Scientist: The target is a tetratricopeptide repeat protein 1-like sequence from Pentapetalae: MHLNKEKYDNTVKECTKALDLNPVYIKALVRRGEAHEKLEHFEEAIADMKKILEIDPSNDQARKAIRRLEPLAAEKREMMKR

The starting antibody Fv, numbered sequentially along each chain, is: VH: QVQLQESGPGLVKPSETLSLTCTVSGGSISSSDAYWGWIRQPPGKGLEWIGSIDRRGRTNYNPSLKSRVTISVDTSKNQFSLKMNSMTAADTAVYYCARIYAIRSPRSRFRKSHFFLYWGQGTLVTVSS VL: QSALTQPPSVSGAPGQRVAISCTGSSANIGALVLVHWYQQLPRTAPKLLIYGNNIRASGVPDRFSGSQSGTSASLVITGLQPEDEADYFCQSTDSSSGVNVFGTGTKVTVL

Structure prediction before any mutation:
Amino acid sequence: MHLNKEKYDNTVKECTKALDLNPVYIKALVRRGEAHEKLEHFEEAIADMKKILEIDPSNDQARKAIRRLEPLAAEKREMMKR
Amino acid sequence: QVQLQESGPGLVKPSETLSLTCTVSGGSISSSDAYWGWIRQPPGKGLEWIGSIDRRGRTNYNPSLKSRVTISVDTSKNQFSLKMNSMTAADTAVYYCARIYAIRSPRSRFRKSHFFLYWGQGTLVTVSS
Amino acid sequence: QSALTQPPSVSGAPGQRVAISCTGSSANIGALVLVHWYQQLPRTAPKLLIYGNNIRASGVPDRFSGSQSGTSASLVITGLQPEDEADYFCQSTDSSSGVNVFGTGTKVTVL
């Protein structure tokens, strides 16, 4: 659990550095969004998928990911209100 | 999906001012990672960058045109505009608006390189008496 | 007006390989300047093909590739197809002035 969290945190950092250099790097957005999902950062994962769709509107993988992630983000928001 | 559309007059008399507007749809002009620009192409010829503007209104112009060009942004209308004074027959061209991104080389990360990802369809502007 | 130099035209038969060179002037200062490539089909706006020397834009087929060495860049089209008949432009940003400069353009003819 702890080693997996560190792996995904490092992936987010690496992809963020790559996106500083190339803001339209779809592979980095995919990797960062997946790492965010594993960290249960669902809003951040959705933001990365939406950026992919801005760059490539035909990206079905990103669209499917948003549909899957939005209920998870809503569930987490509901849990945090408690 | 991001779309850009140029609008404005297709005919301008010599010495008059060209005024064009680019309307952005499917995305926000206030995106922090993009710049907005104008490029022109005389019929049958190559492409010439005119200038660009960021979301805060900072401009960068082609030095060859700088004295005649003003680019502006209106975030409330999701639009940016081009004005070019003192038009001549040499300014007859198709005018494009575009969304610009900056990329840095790993070898020279302090140097930005701009590329033009989305283009409008273009509008022909003819300068004629 | 400063421009990147390209050959005016190249041609090839379907299935062949064509290459388009793009050479910077001293004003554009070469080796650390990233080069981008655009395809312009007749009566249409340019479309980004390659950016950052060698990165294909979304949806661009693998038969398009880019490279850069010294003050020159190259766009290569392998497996040439009839729909590749178009004008091709390189583009860079001068590192000192920030001026965006396009190449002179190359017409690719498919025989």

Colleague: All structures and binding changes here come from computed predictions, not measurements.

Scientist: Round one puts threonine in place of heavy-chain Arg99, in CDR-H3, and tryptophan in place of light-chain Ser58, in CDR-L2. Briefly, the effect on binding?

Colleague: The starting design has no reliable placement on the target, so neither old residue has known contacts. The pair impairs predicted binding. The placement stays uncertain, leaving no contacts to explain why.

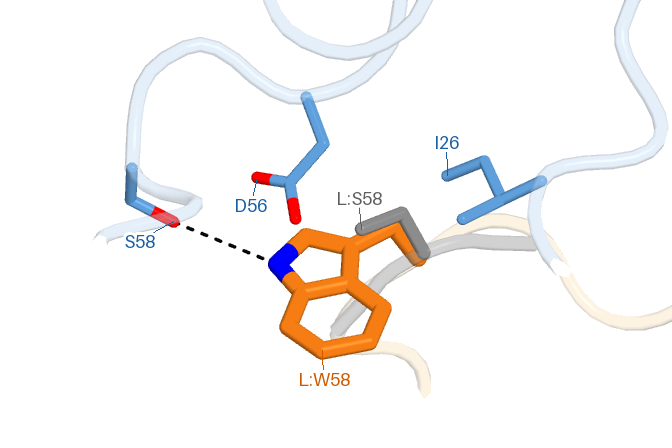
Tryptophan in place of light-chain Ser58 near target Ile26, Asp56 and Ser58, with the old side chain gray, the new one orange and the target's residues blue. Throughout, dashed lines are the polar contacts of just the one model drawn; the text goes by what most predictions agree on, which may be fewer bonds.

Scientist: Is tyrosine in place of heavy-chain Ser31, in CDR-H1, with leucine in place of heavy-chain Tyr101, in CDR-H3, bad news or good?

Colleague: Bad: predicted binding suffers. Contacts are undefined before and after, and neither mutation can be blamed individually.

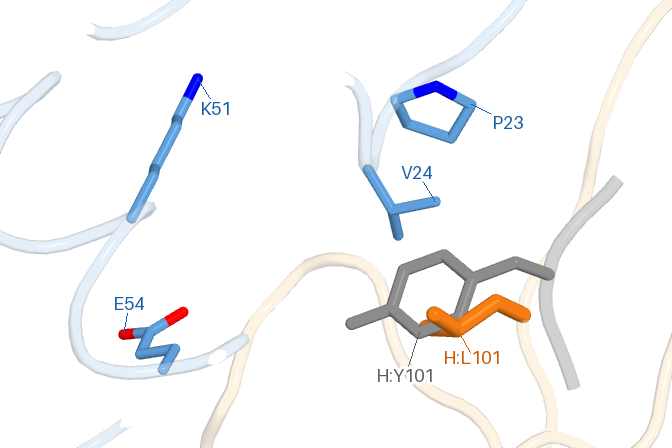
Leucine in place of heavy-chain Tyr101, with target Pro23, Val24, Lys51 and Glu54.

Scientist: With lysine in place of heavy-chain Tyr118, in CDR-H3, and serine in place of light-chain framework Tyr51, is binding more or less avid?

Colleague: Less avid, the prediction suggests. Two aromatic rings go, but neither version docks convincingly, so the cause is unclear. The starting design remains the parent sequence.

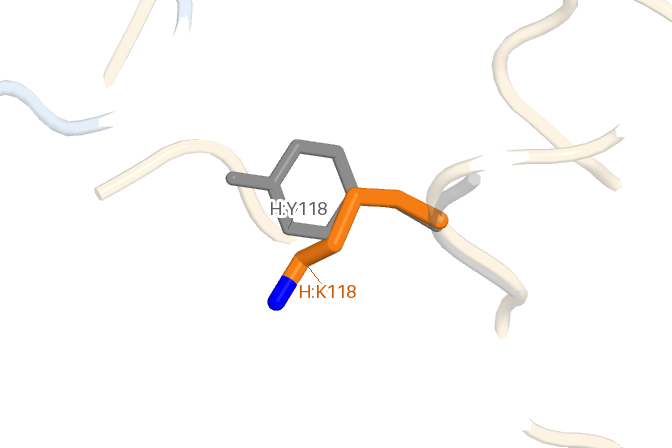
Lysine in place of heavy-chain Tyr118, with the old binder laid onto the new pose.

Scientist: Any penalty from valine in place of heavy-chain Arg104, in CDR-H3?

Colleague: None predicted, and no bonus either. Trading a long, charged side chain for a short, hydrophobic one leaves the placement unresolved, and arginine stays.

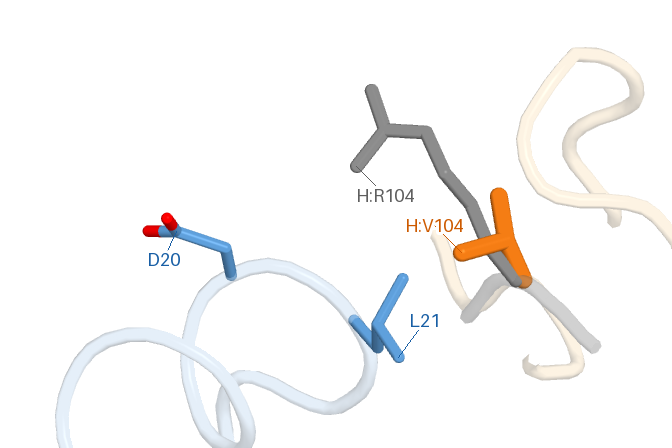
Valine in place of heavy-chain Arg104, with target Asp20 and Leu21.

Scientist: Does lysine in place of that same Arg104 outperform the parent sequence?

Colleague: It does, by a large predicted margin, and becomes the new parent sequence. A definite pose emerges, with Lys104 resting against target Asp20 and forming both a salt bridge and a backbone-to-backbone hydrogen bond with it. Arginine is positive too, so charge alone cannot explain this. Lysine's compact tip may fit better than arginine's broad one, while valine offers no charge.

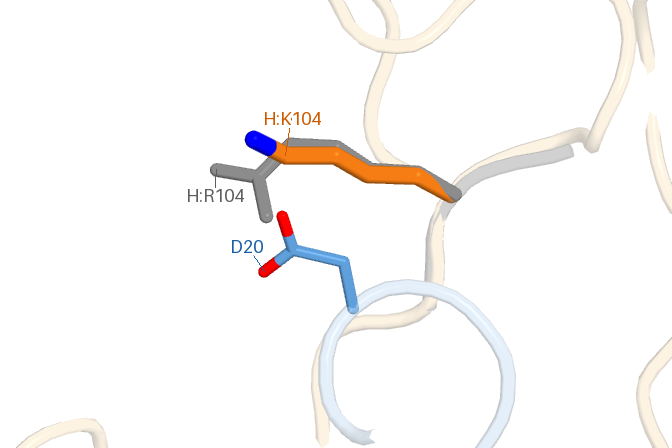
Lysine in place of heavy-chain Arg104 beside target Asp20, with the old binder laid onto the new pose.

Scientist: Heavy-chain Arg107, in CDR-H3, has no lasting contact with the target. Does proline in its place tend to improve or spoil binding?

Colleague: It tends to spoil predicted binding. Proline makes no lasting contact either, so the effect may be indirect, perhaps through its restriction of the loop's backbone.

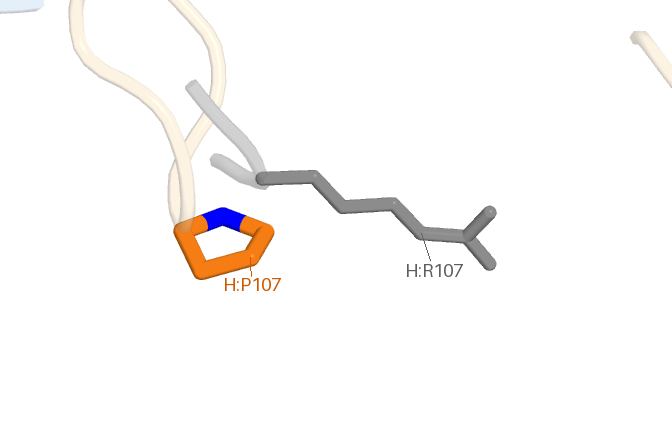
Proline in place of heavy-chain Arg107, with the old binder laid onto the new pose.

Scientist: Heavy-chain Tyr101 lies against target Pro23 and Val24. Briefly, what does histidine in its place do?

Colleague: It impairs predicted binding severely, and the pose becomes uncertain again. Those two loop residues offer a nonpolar surface, which a smaller, more polar ring probably covers poorly.

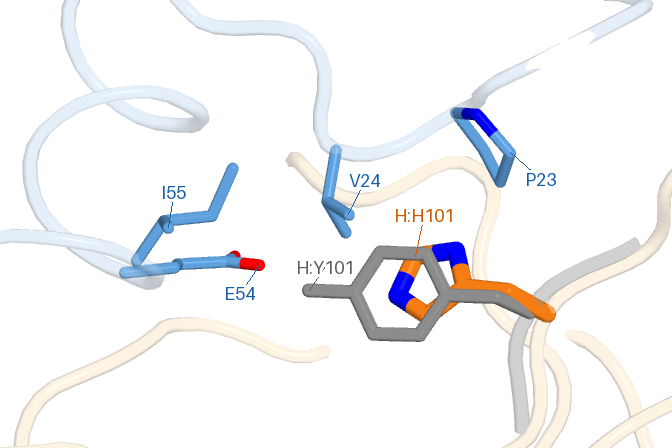
Histidine in place of heavy-chain Tyr101, laid onto the earlier pose with target Pro23, Val24, Glu54 and Ile55.

Scientist: Heavy-chain Gly27, in CDR-H1, just grazes target Glu54. Is leucine in its place bad news or good?

Colleague: Very bad for predicted binding, and no dependable pose remains. Leucine may crowd the site, or the loop may need a backbone shape that glycine adopts more easily.

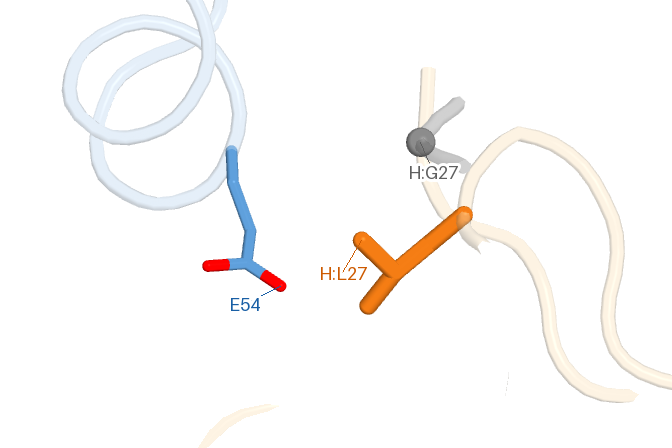
Leucine in place of heavy-chain Gly27, with target Glu54.

Scientist: Heavy-chain Ser105, in CDR-H3, brushes target Leu21. With arginine in its place, is binding more or less avid?

Colleague: Less avid, as modelled. Arginine still only brushes Leu21, while neighboring Lys104 loses its salt bridge to target Asp20. A bulky second positive charge may disturb that pairing.

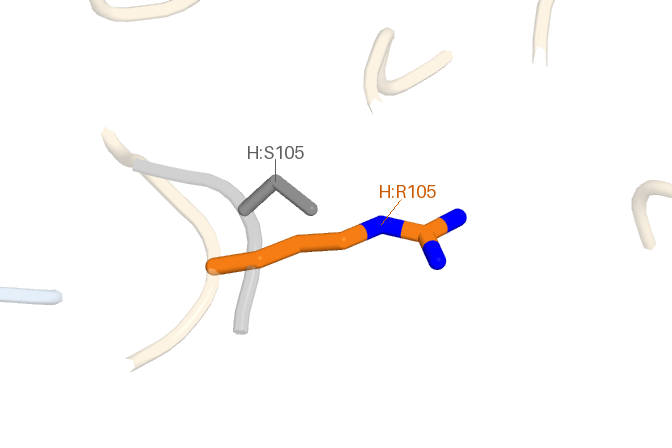
Arginine in place of heavy-chain Ser105, with the old binder laid onto the new pose.

Scientist: Any penalty from aspartate in place of heavy-chain Tyr101 together with threonine in place of heavy-chain Ser105?

Colleague: The originals meet target Pro23 and Val24, and faintly Leu21, respectively. Yes, the predicted penalty is large, and the docking becomes unreliable. A short, charged side chain seems ill suited to that nonpolar patch, though threonine's share cannot be separated out.

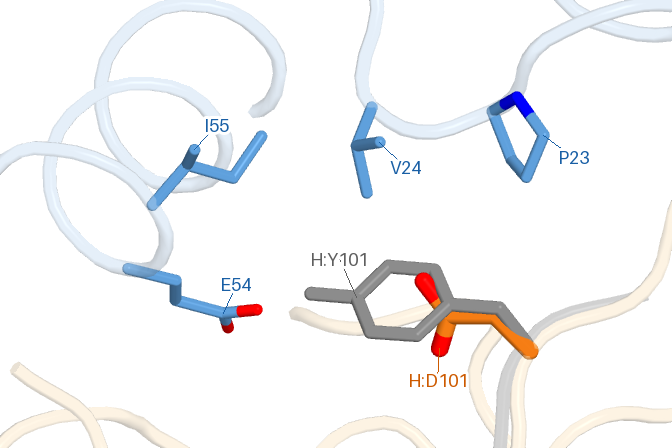
Aspartate in place of heavy-chain Tyr101, laid onto the earlier pose with target Pro23, Val24, Glu54 and Ile55.

Scientist: Heavy-chain Ser32, in CDR-H1, hydrogen-bonds to target Lys51. Does arginine in its place outperform the parent sequence?

Colleague: No, it is predicted to underperform badly. Arginine finds no stable partner, although heavy-chain Asp33 now meets target Pro23. A long, positive side chain is probably unwelcome beside the positive lysine.

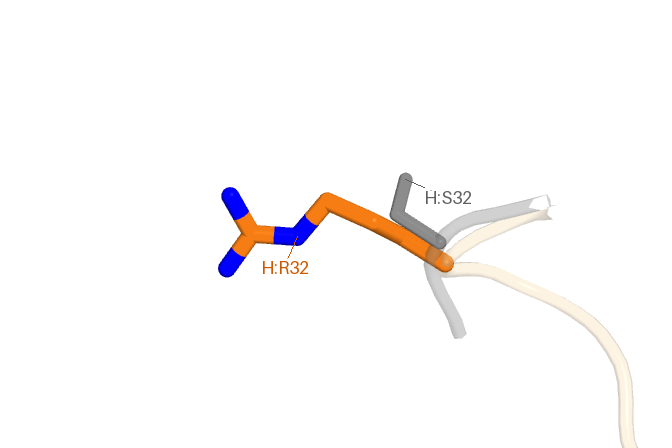
Arginine in place of heavy-chain Ser32, with the old binder laid onto the new pose.

Scientist: Heavy-chain Gly26, in CDR-H1, lightly contacts target Glu54. Does tyrosine in its place tend to improve or spoil binding?

Colleague: It tends to improve predicted binding, and joins Lys104 in the parent sequence. The tyrosine skims target Leu53 and Glu54. It may cover a little more of that helix, but such faint contacts hardly explain the gain.

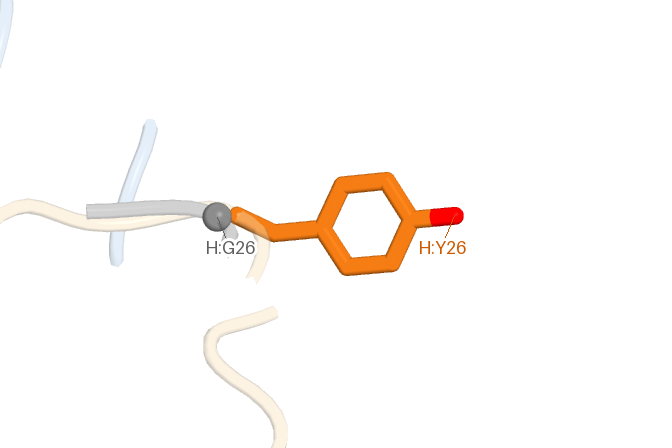
Tyrosine in place of heavy-chain Gly26.

Scientist: Briefly, what about glycine in place of heavy-chain Ser32, the partner of target Lys51?

Colleague: It impairs predicted binding. Glycine holds no contact, and target Glu54 loses its backbone hydrogen bond with heavy-chain Val2 and its salt bridge with heavy-chain Arg99. Heavy-chain Ile103 moves from target Leu21 to Asn22, while heavy-chain Gln3 and Tyr26 reach target Pro57. A small side chain at position 32 may help keep the surrounding contacts aligned.

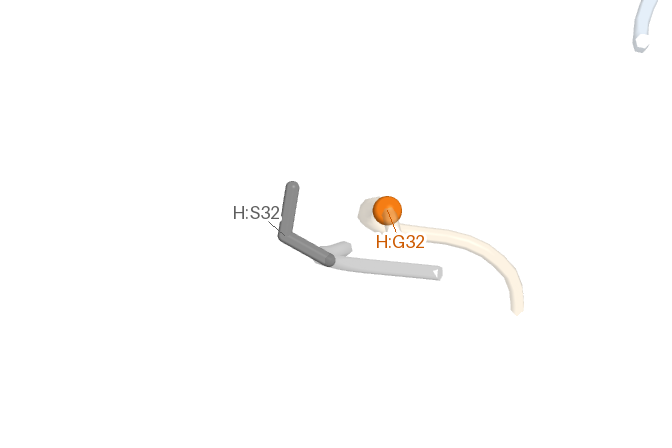
Glycine in place of heavy-chain Ser32, with the old binder laid onto the new pose.

Scientist: In CDR-H3, heavy-chain Leu117 grazes target Val24, while Arg107 has no regular partner. Is phenylalanine in place of Leu117, with proline in place of Arg107, bad news or good?

Colleague: Bad: predicted binding falls sharply. Neither new residue keeps hold of the target. Heavy-chain Val2 loses its bond to target Glu54, whose backbone now bonds to heavy-chain Tyr118, and heavy-chain Gln1 meets target Pro57. Proline alone hurt an earlier parent sequence less, so phenylalanine may add to the damage.

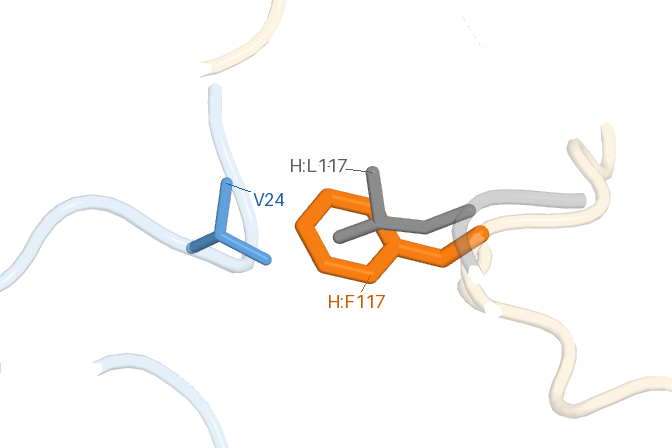
Phenylalanine in place of heavy-chain Leu117, with target Val24.

Scientist: Heavy-chain Tyr118 skims target Glu54 and Ile55. With asparagine in its place, is binding more or less avid?

Colleague: Apparently neither; predicted binding is about level, so the parent sequence stays. Asparagine sits clear of the target and the pose shifts. On the heavy chain, Val2 and Arg99 lose their bonds to target Glu54, and Tyr101 leaves target Pro23. Meanwhile Ser32 nestles against Glu54 with a hydrogen bond and Val2 meets target Pro57, perhaps offsetting those losses.

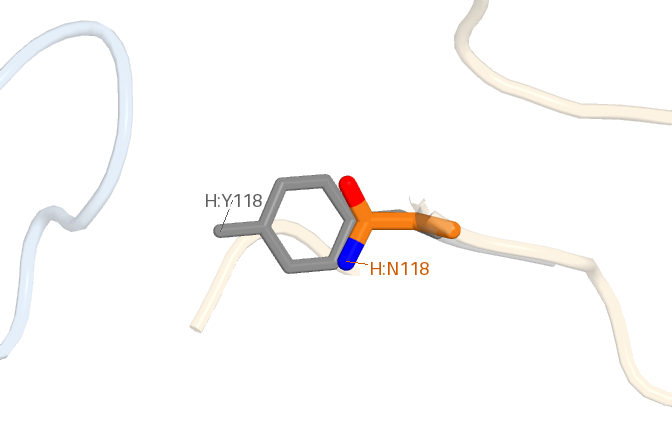
Asparagine in place of heavy-chain Tyr118, with the old binder laid onto the new pose.

Scientist: Any penalty from isoleucine in place of heavy-chain Tyr101, which covers target Pro23 and Val24?

Colleague: Yes, a large predicted penalty, with no trustworthy pose left. Hydrophobicity alone seems insufficient. Taken with histidine and the paired leucine and aspartate mutations, this suggests the patch prefers tyrosine's broad, flat ring.

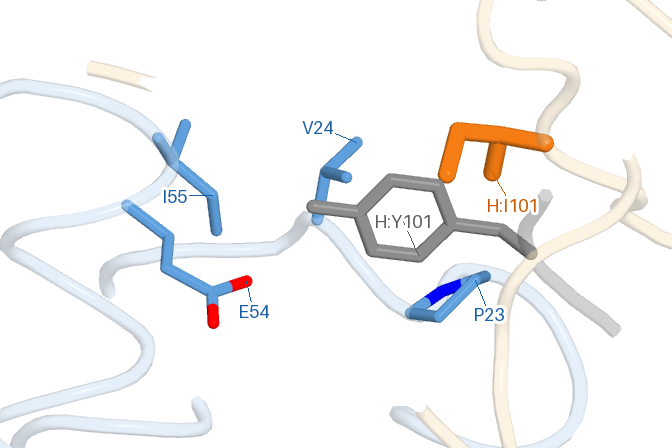
Isoleucine in place of heavy-chain Tyr101, with target Pro23, Val24, Glu54 and Ile55.

Scientist: Take threonine in place of heavy-chain Ser32, which bonds to target Lys51, and phenylalanine in place of heavy-chain Tyr118, which skims target Glu54 and Ile55. Does that outperform the parent sequence?

Colleague: It does in the prediction, and both are kept. Threonine brushes target Ala47 and Lys51 without the hydrogen bond, so that bond appears dispensable. Phenylalanine retains tyrosine's light contacts. Both preserve roughly the old shape while being less polar, which may suit these sites, but neither can take sole credit.

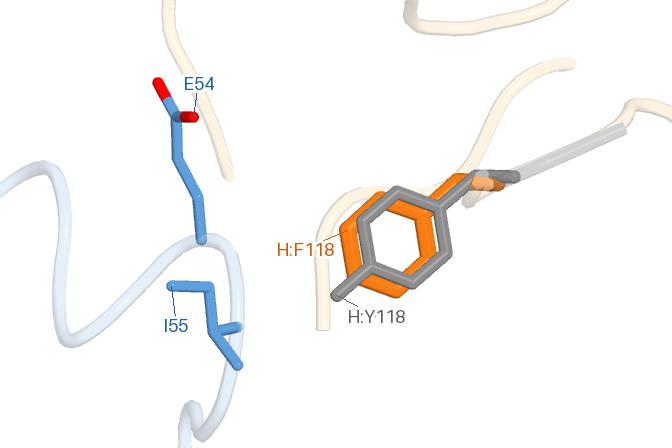
Phenylalanine in place of heavy-chain Tyr118, with target Glu54 and Ile55.

Scientist: Which design is best overall?

Colleague: That one, with heavy-chain Tyr26, Thr32, Lys104 and Phe118. Its modelled interface is confident, and its predicted binding is far better than the starting design's. Its sequence is: VH: QVQLQESGPGLVKPSETLSLTCTVSYGSISSTDAYWGWIRQPPGKGLEWIGSIDRRGRTNYNPSLKSRVTISVDTSKNQFSLKMNSMTAADTAVYYCARIYAIKSPRSRFRKSHFFLFWGQGTLVTVSS VL: QSALTQPPSVSGAPGQRVAISCTGSSANIGALVLVHWYQQLPRTAPKLLIYGNNIRASGVPDRFSGSQSGTSASLVITGLQPEDEADYFCQSTDSSSGVNVFGTGTKVTVL

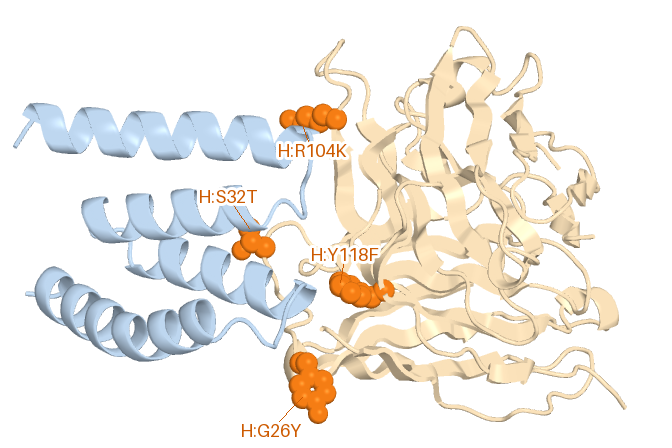
The whole final complex, with the target pale blue, the binder pale orange and the side chains that differ from the start as orange spheres.

Scientist: So what does this target want from a binder?

Colleague: The predictions favor lysine at heavy-chain 104 against target Asp20, and nonpolar cover for the adjoining stretch. Heavy-chain Tyr101 lies on target Pro23 and Val24, Ile103 on Leu21 and Pro23, Pro106 on Leu21, and Phe115 on Pro23. Light-chain Tyr51 rests on target Asn22 and Val24, hydrogen-bonding to the asparagine.

The target's charged helix takes complementary partners. Its Lys51 pairs with heavy-chain Asp33, and its Glu54 with heavy-chain Arg99, Ser31 and the Val2 backbone, while heavy-chain Gln1 meets target Pro57 nearby. Several of these roles rest on the modelled structure alone.

Elsewhere on the heavy chain, the predictions favor tyrosine at 26, glycine at 27, and threonine at 32 together with phenylalanine at 118. They disfavor the tested replacements for Tyr101, leucine at 27, arginine or glycine at 32, arginine at 105 and proline at 107.